Interviewer: The target is a Pas/Pac sensor-containing chemotaxis sensory transducer from Gammaproteobacteria, possibly one domain of it.

Target sequence: MTEAVQVMRDLARHMQQAGDGIEALSDQSQVIGSIVKTISSIADQTNLLALNAAIEAARAGEQGRGFAVVADEVRQLASRTSKATEEIIGVVRQNQDMARNAVALMADGKLQAEAGLALAAEAGTVIVEIQDGAQKVVDAVGQFANQLSS

Starting 64-residue minibinder: SKLKIIQEKLKETKEKAKELKKESEEIYEDPSLSEKEKLEKQYENSKKLKKVVKELMKVLEMLQ

Here is the predicted structure of the unmutated complex.
Amino acid sequence: MTEAVQVMRDLARHMQQAGDGIEALSDQSQVIGSIVKTISSIADQTNLLALNAAIEAARAGEQGRGFAVVADEVRQLASRTSKATEEIIGVVRQNQDMARNAVALMADGKLQAEAGLALAAEAGTVIVEIQDGAQKVVDAVGQFANQLSS
Amino acid sequence: SKLKIIQEKLKETKEKAKELKKESEEIYEDPSLSEKEKLEKQYENSKKLKKVVKELMKVLEMLQ
Repeated sequence: MTEAVQVMRDLARHMQQAGDGIEALSDQSQVIGSIVKTISSIADQTNLLALNAAIEAARAGEQGRGFAVVADEVRQLASRTSKATEEIIGVVRQNQDMARNAVALMADGKLQAEAGLALAAEAGTVIVEIQDGAQKVVDAVGQFANQLSS
Repeated sequence: SKLKIIQEKLKETKEKAKELKKESEEIYEDPSLSEKEKLEKQYENSKKLKKVVKELMKVLEMLQ
């Protein structure tokens, strides 16, 4: 009985600790998501600025040729950056969904361990009551036996 | 930590991009500049903007 109570108590504690650890990882993933969204925002703004630059370069004709090359290169790099950020955002969202599910499983496991503790405590109480009752019977029988011999 | 270094670097990159956008608008609207002077200044601004995008790609590589 005591070993079962200790195992359940340790399980509940371990479930809480695991849940806390998963939440910390989820918080870190959220920071990564925020960073990636900022990169995406900057890349999108850069893409628009480079598009405007390319238009200005085209209007300048031959005098804008070097400008046009740089503007197009910036636009292509910004577009590649935005695409890469979209892929990472998707992975971050998937990881956050997995963390939420894992935290819920840990919370459920903790509740099951705590229910087991309550059942073990009730069983222990019943055992003590039976032992006390049996001792009272032994005492009464002994007292009765002593009276018969006197 | 690694994420805090990345966040600080990204904050600097964001400010650089914001400054380059403001400078481009000021160049475009400056009546004291000839069309040739505006073109030359916008070209230099675009080269700086290219560096900003390369910094963004470097940050993405650090995140893995």

Where do they meet?

Designer: The binder's two helices lie along a helical, largely hydrophobic surface between target Q28 and I88. All structures and binding outcomes here are computed, not measured. Each variant is built on and compared with the best design so far, the template.

Interviewer: Binder S46, in helix 2, touches target F67. Would S46T help or hurt?

Designer: Help greatly, the prediction says, making this the template. Threonine reaches target V70 and A71 as well as F67, probably because its extra methyl suits that nonpolar patch.

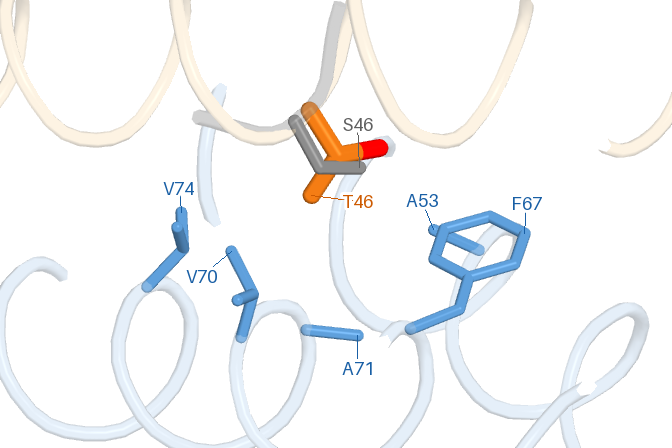
S46T, with the old side chain gray, the new one orange, and target residues including F67, V70 and A71 blue. Here and below, any dashes link polar atoms that lie close in one sampled model; the discussion ignores those that don't recur across predictions.

Interviewer: In helix 2, Y43 rests on target G66, F67 and V70, and binder L60 on target I39 and T85. Which way does Y43W/L60F shift affinity?

Designer: Sharply downward, as predicted, and no reliable binding arrangement emerges. The larger side chains may not fit, but neither replacement can be blamed alone.

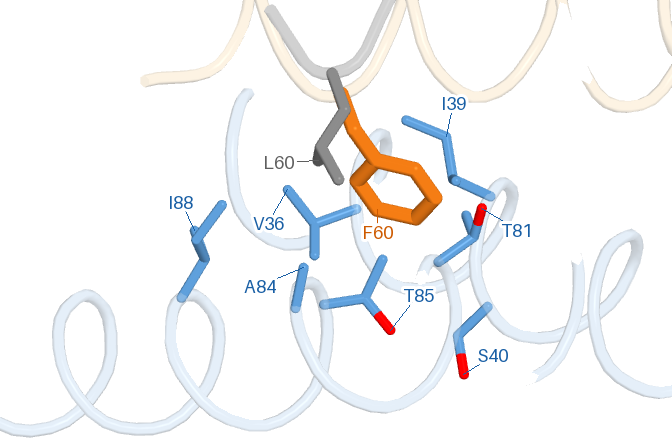
L60F overlaid on the template's pose, near target I39, T85 and I88.

Interviewer: L10, in helix 1, contacts target I35, T38 and I39. True or false: L10Q binds about as well as the template?

Designer: False; predicted binding is far worse. The binder sits differently, with glutamine touching target Q28 and V31 and hydrogen-bonding to the Q28 backbone. The isoleucine patch probably disfavors a polar amide.

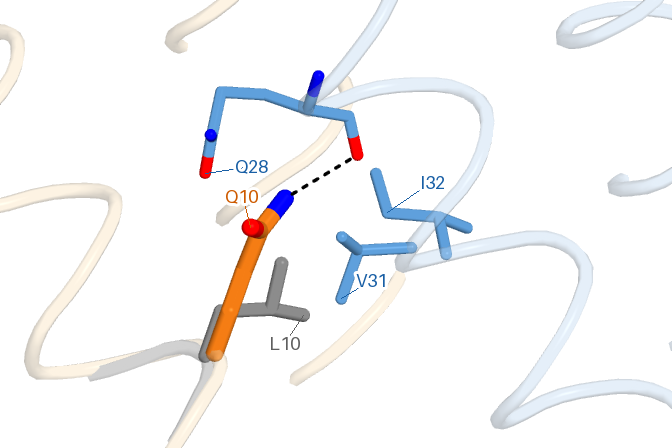
L10Q near target Q28, V31 and I32, with the old binder overlaid on the new pose.

Interviewer: L39, in helix 2, meets target A60, Q63 and F67. Does L39E help or hurt?

Designer: It helps predicted binding and is carried forward. Glutamate keeps only target A60, so contacts don't explain the gain. A charge may suit this end of the interface.

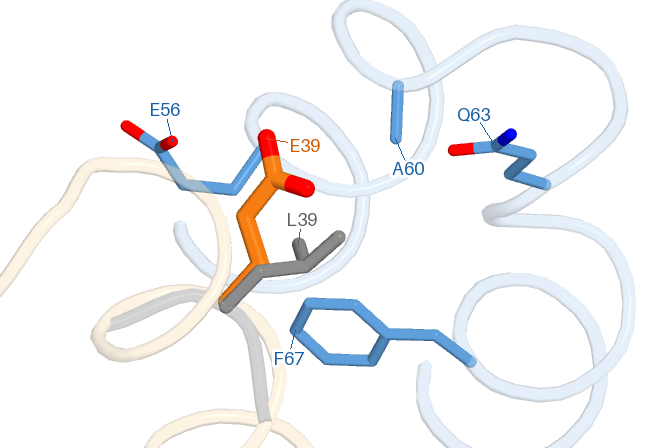
L39E beside target A60, Q63 and F67.

Interviewer: Binder L10 touches target I35, T38 and I39; helix 2's L56 touches target I39, I42, A43 and T81. Where does L10Q/L56F send affinity?

Designer: Far down in the prediction, with no dependable pose. L10Q was damaging alone, so the effect of L56F is unclear.

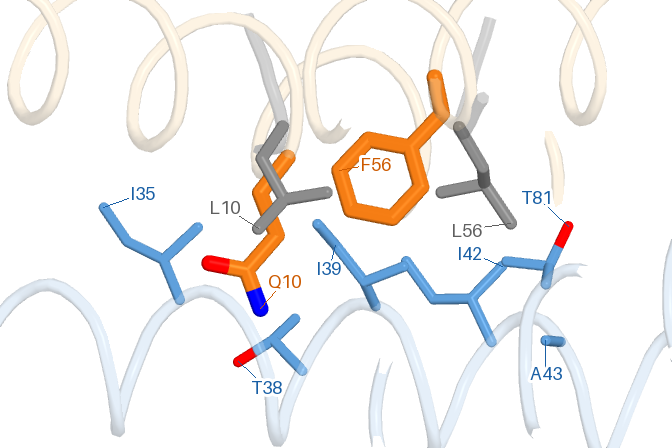
L10Q/L56F overlaid on the template's pose, near target I35, I39 and I42.

Interviewer: Helix 1's A17 grazes target I42, while helix 2's K50 forms a salt bridge with target E73 and touches V74. A17V/K50Q and the template bind about equally: true or false?

Designer: True, as modelled, so the template stays. Valine brushes target I42, Q45, T46 and L49. Glutamine contacts target V70 and V74 and hydrogen-bonds to E73, perhaps compensating for the lost salt bridge.

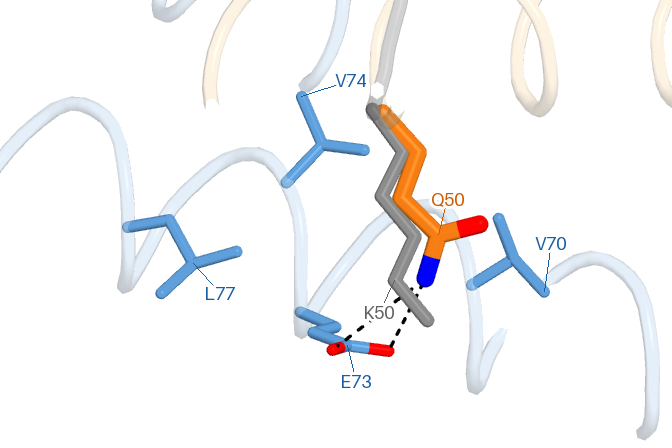
K50Q beside target V70, E73 and V74.

Interviewer: Binder Y43 covers target G66, F67 and V70. Would Y43L help or hurt?

Designer: Hurt badly, by prediction. Leucine keeps target F67 and V70 but loses G66, and binder T46 loses target F67. The broad aromatic ring seems to support packing across this region.

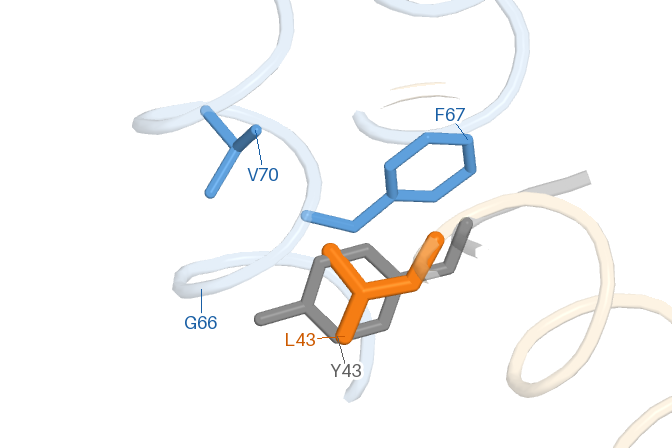
Y43L beside target G66, F67 and V70.

Interviewer: Q7, in helix 1, lies against target I35. Predict the direction for Q7W.

Designer: Steeply downward in expected affinity. The binder can't be placed confidently, possibly because tryptophan is too bulky here.

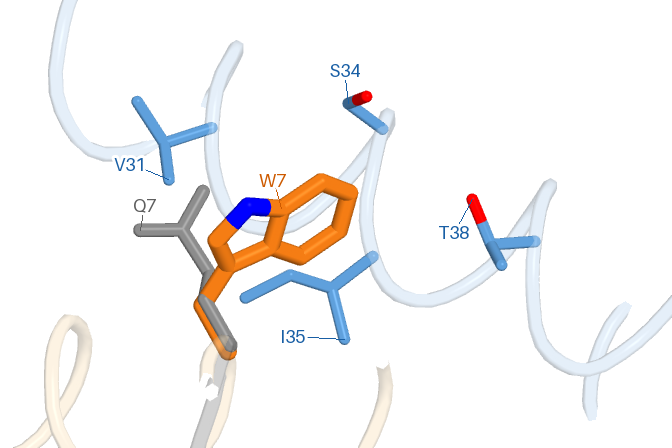
Q7W near target V31, I35 and T38.

Interviewer: Suppose L10Y, replacing the leucine on target I35, T38 and I39, leaves binding about equal. True or false?

Designer: False; computed binding is much weaker, and the pose is uncertain. Together with L10Q, this suggests the spot needs both leucine's nonpolar character and its moderate size.

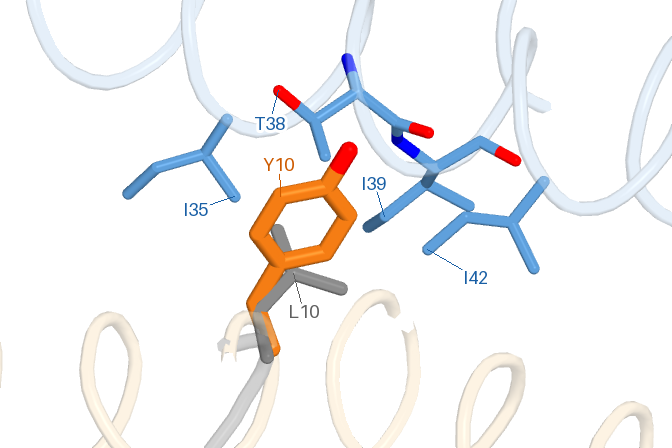
L10Y overlaid on the template's pose, near target I35, T38 and I39.

Interviewer: Binder L56 nestles among target I39, I42, A43 and T81. Is L56V a help or a hindrance?

Designer: A hindrance to predicted binding. Valine holds target I39 and I42 but loses A43 and T81, probably for lack of reach. A new contact between binder M57 and target L77 doesn't make up the difference.

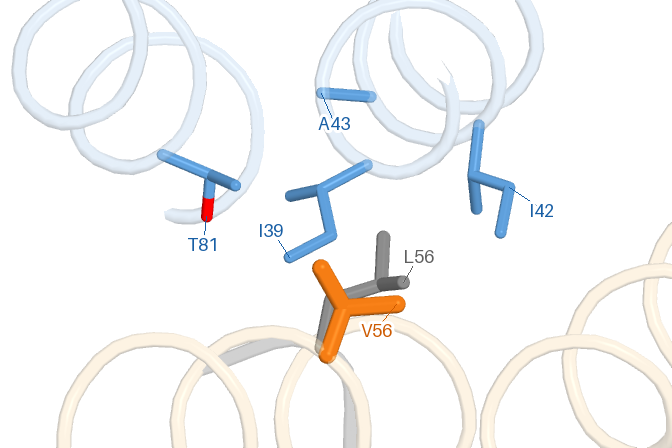
L56V among target I39, I42, A43 and T81.

Interviewer: Binder T46 now touches target A53, F67, V70 and A71. Which way does T46M move affinity?

Designer: Neither way; predicted affinity is about unchanged, and threonine stays. Methionine trades target A53 for A50 and V74, keeping the rest. The patch apparently accepts nonpolar surface in different shapes.

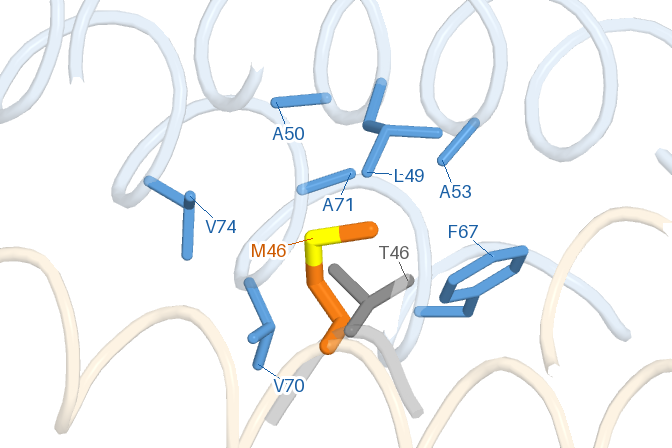
T46M near target A50, F67, V70, A71 and V74.

Interviewer: Y43G removes the ring lying on target G66, F67 and V70. It matches the template: true or false?

Designer: False; modelled binding is far poorer, with no trustworthy pose. As with leucine, losing the ring probably matters, and glycine may also loosen the helix.

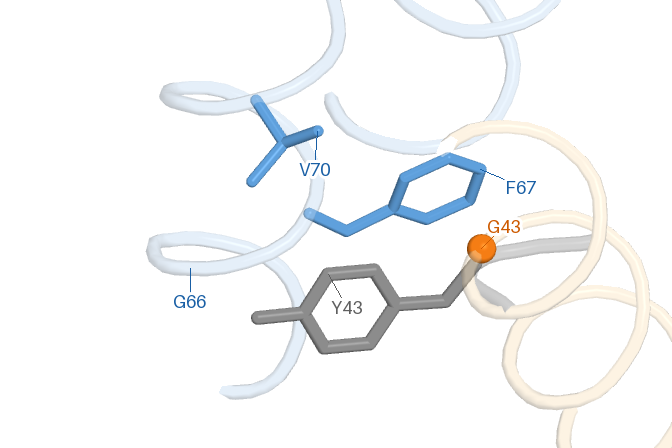
Y43G overlaid on the template's pose, near target G66, F67 and V70.

Interviewer: L3, early in helix 1, contacts target Q28, V31 and I32. Would L3A help or hurt?

Designer: Hurt, according to the prediction. Alanine only skims target V31 and I35, and is probably too short to secure this end of the helix.

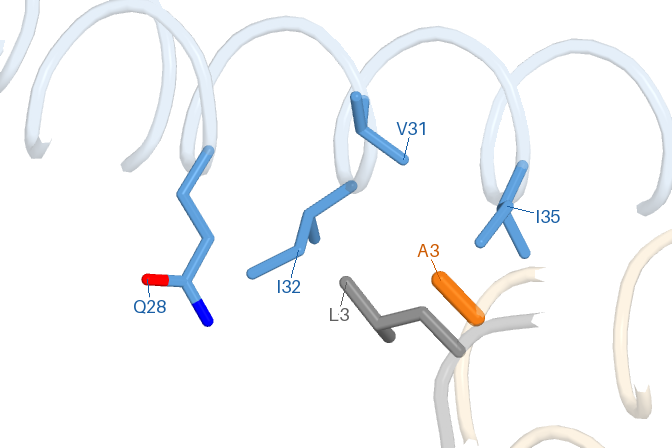
L3A near target Q28, V31, I32 and I35.

Interviewer: Helix 1's T13 has no consistent target contact, and helix 2's Q42 leans on target F67. Which direction for T13I/Q42G?

Designer: Upward; predicted affinity rises, and this becomes the template. Isoleucine still makes no lasting contact, and glycine hardly reaches target F67. Binder Y28 gains target A53 and F67, and binder E39 gains target Q63, though binder T46, L49 and L60 lose some packing. Removing glutamine may make room for Y28, but neither replacement is tested alone.

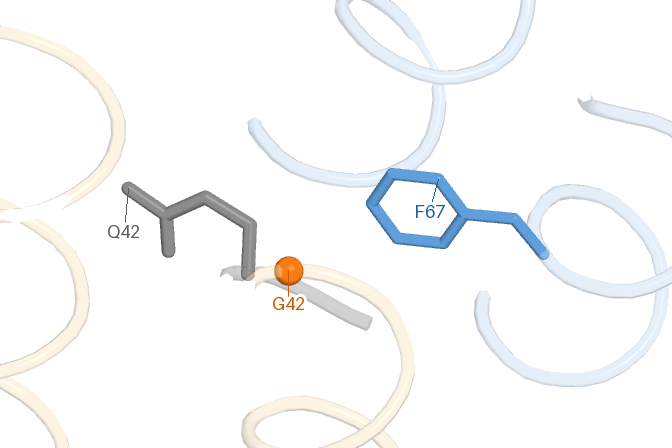
Q42G beside target F67.

Interviewer: K21, in helix 1, lies along target Q45 and L49. True or false: K21V makes little difference to binding?

Designer: False; expected binding is far weaker. Valine keeps both neighbors, but the contacts just gained by binder Y28 and E39 disappear. Local contacts don't explain this; valine's low helix propensity might contribute.

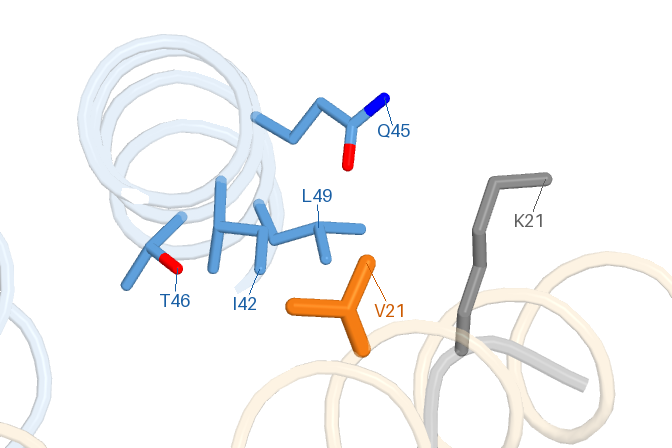
K21V beside target Q45 and L49.

Interviewer: Also in helix 1, K14 contacts target I42, and binder S24 just reaches target L49. Does K14Y/S24P help or hurt?

Designer: It hurts predicted binding severely, leaving no convincing pose. Proline could disrupt the helix, though tyrosine's share can't be separated.

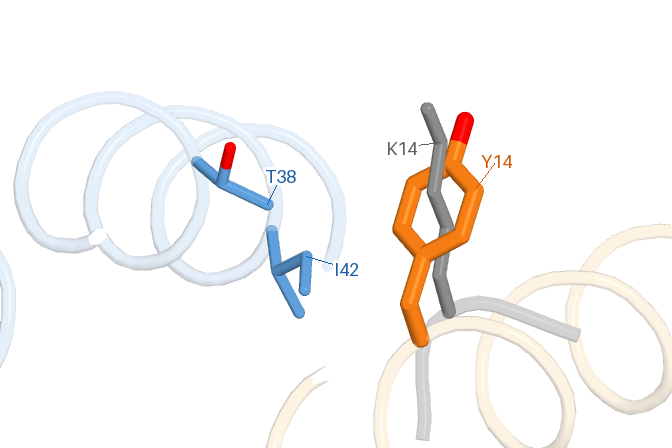
K14Y near target T38 and I42.

Interviewer: Binder T46 currently meets target V70 and A71. How does T46N shift affinity?

Designer: Strongly downward in the prediction, with no settled placement. Asparagine's amide probably lacks the nonpolar surface that threonine and methionine offer, as serine did.

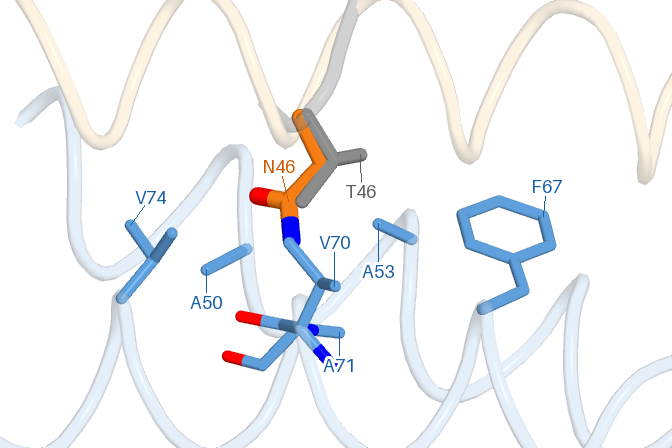
T46N overlaid on the template's pose, near target F67, V70 and A71.

Interviewer: Which design comes out best overall?

Designer: The one carrying T13I/L39E/Q42G/S46T. It is predicted to bind far better than the start, with a confidently modelled interface.

Final sequence: SKLKIIQEKLKEIKEKAKELKKESEEIYEDPSLSEKEKEEKGYENTKKLKKVVKELMKVLEMLQ

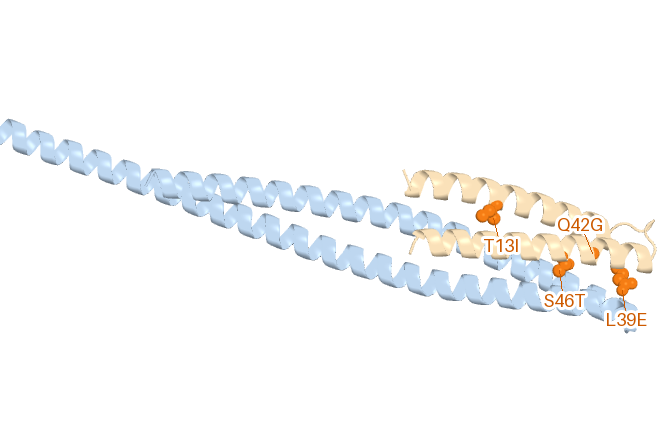
The final complex, with the target pale blue, the binder pale orange, and side chains that differ from the start as orange spheres.

Interviewer: What does this target want from a binder?

Designer: The predictions favor leucines at binder positions 3, 10 and 56, against the stripe formed by target I32, I35, I39 and I42. Around target F67, V70 and A71, they favor tyrosine at binder position 43 and some nonpolar surface at 46, from threonine or methionine. Elsewhere on the binder, they favor glutamate at 39, I13 and G42 as a pair, and keeping Q7 and K21.

They disfavor shortening the binder's leucines at 3 and 56, removing the ring at 43, polar amides at 10 or 46, bulky aromatics at 7 or 10, and valine at 21.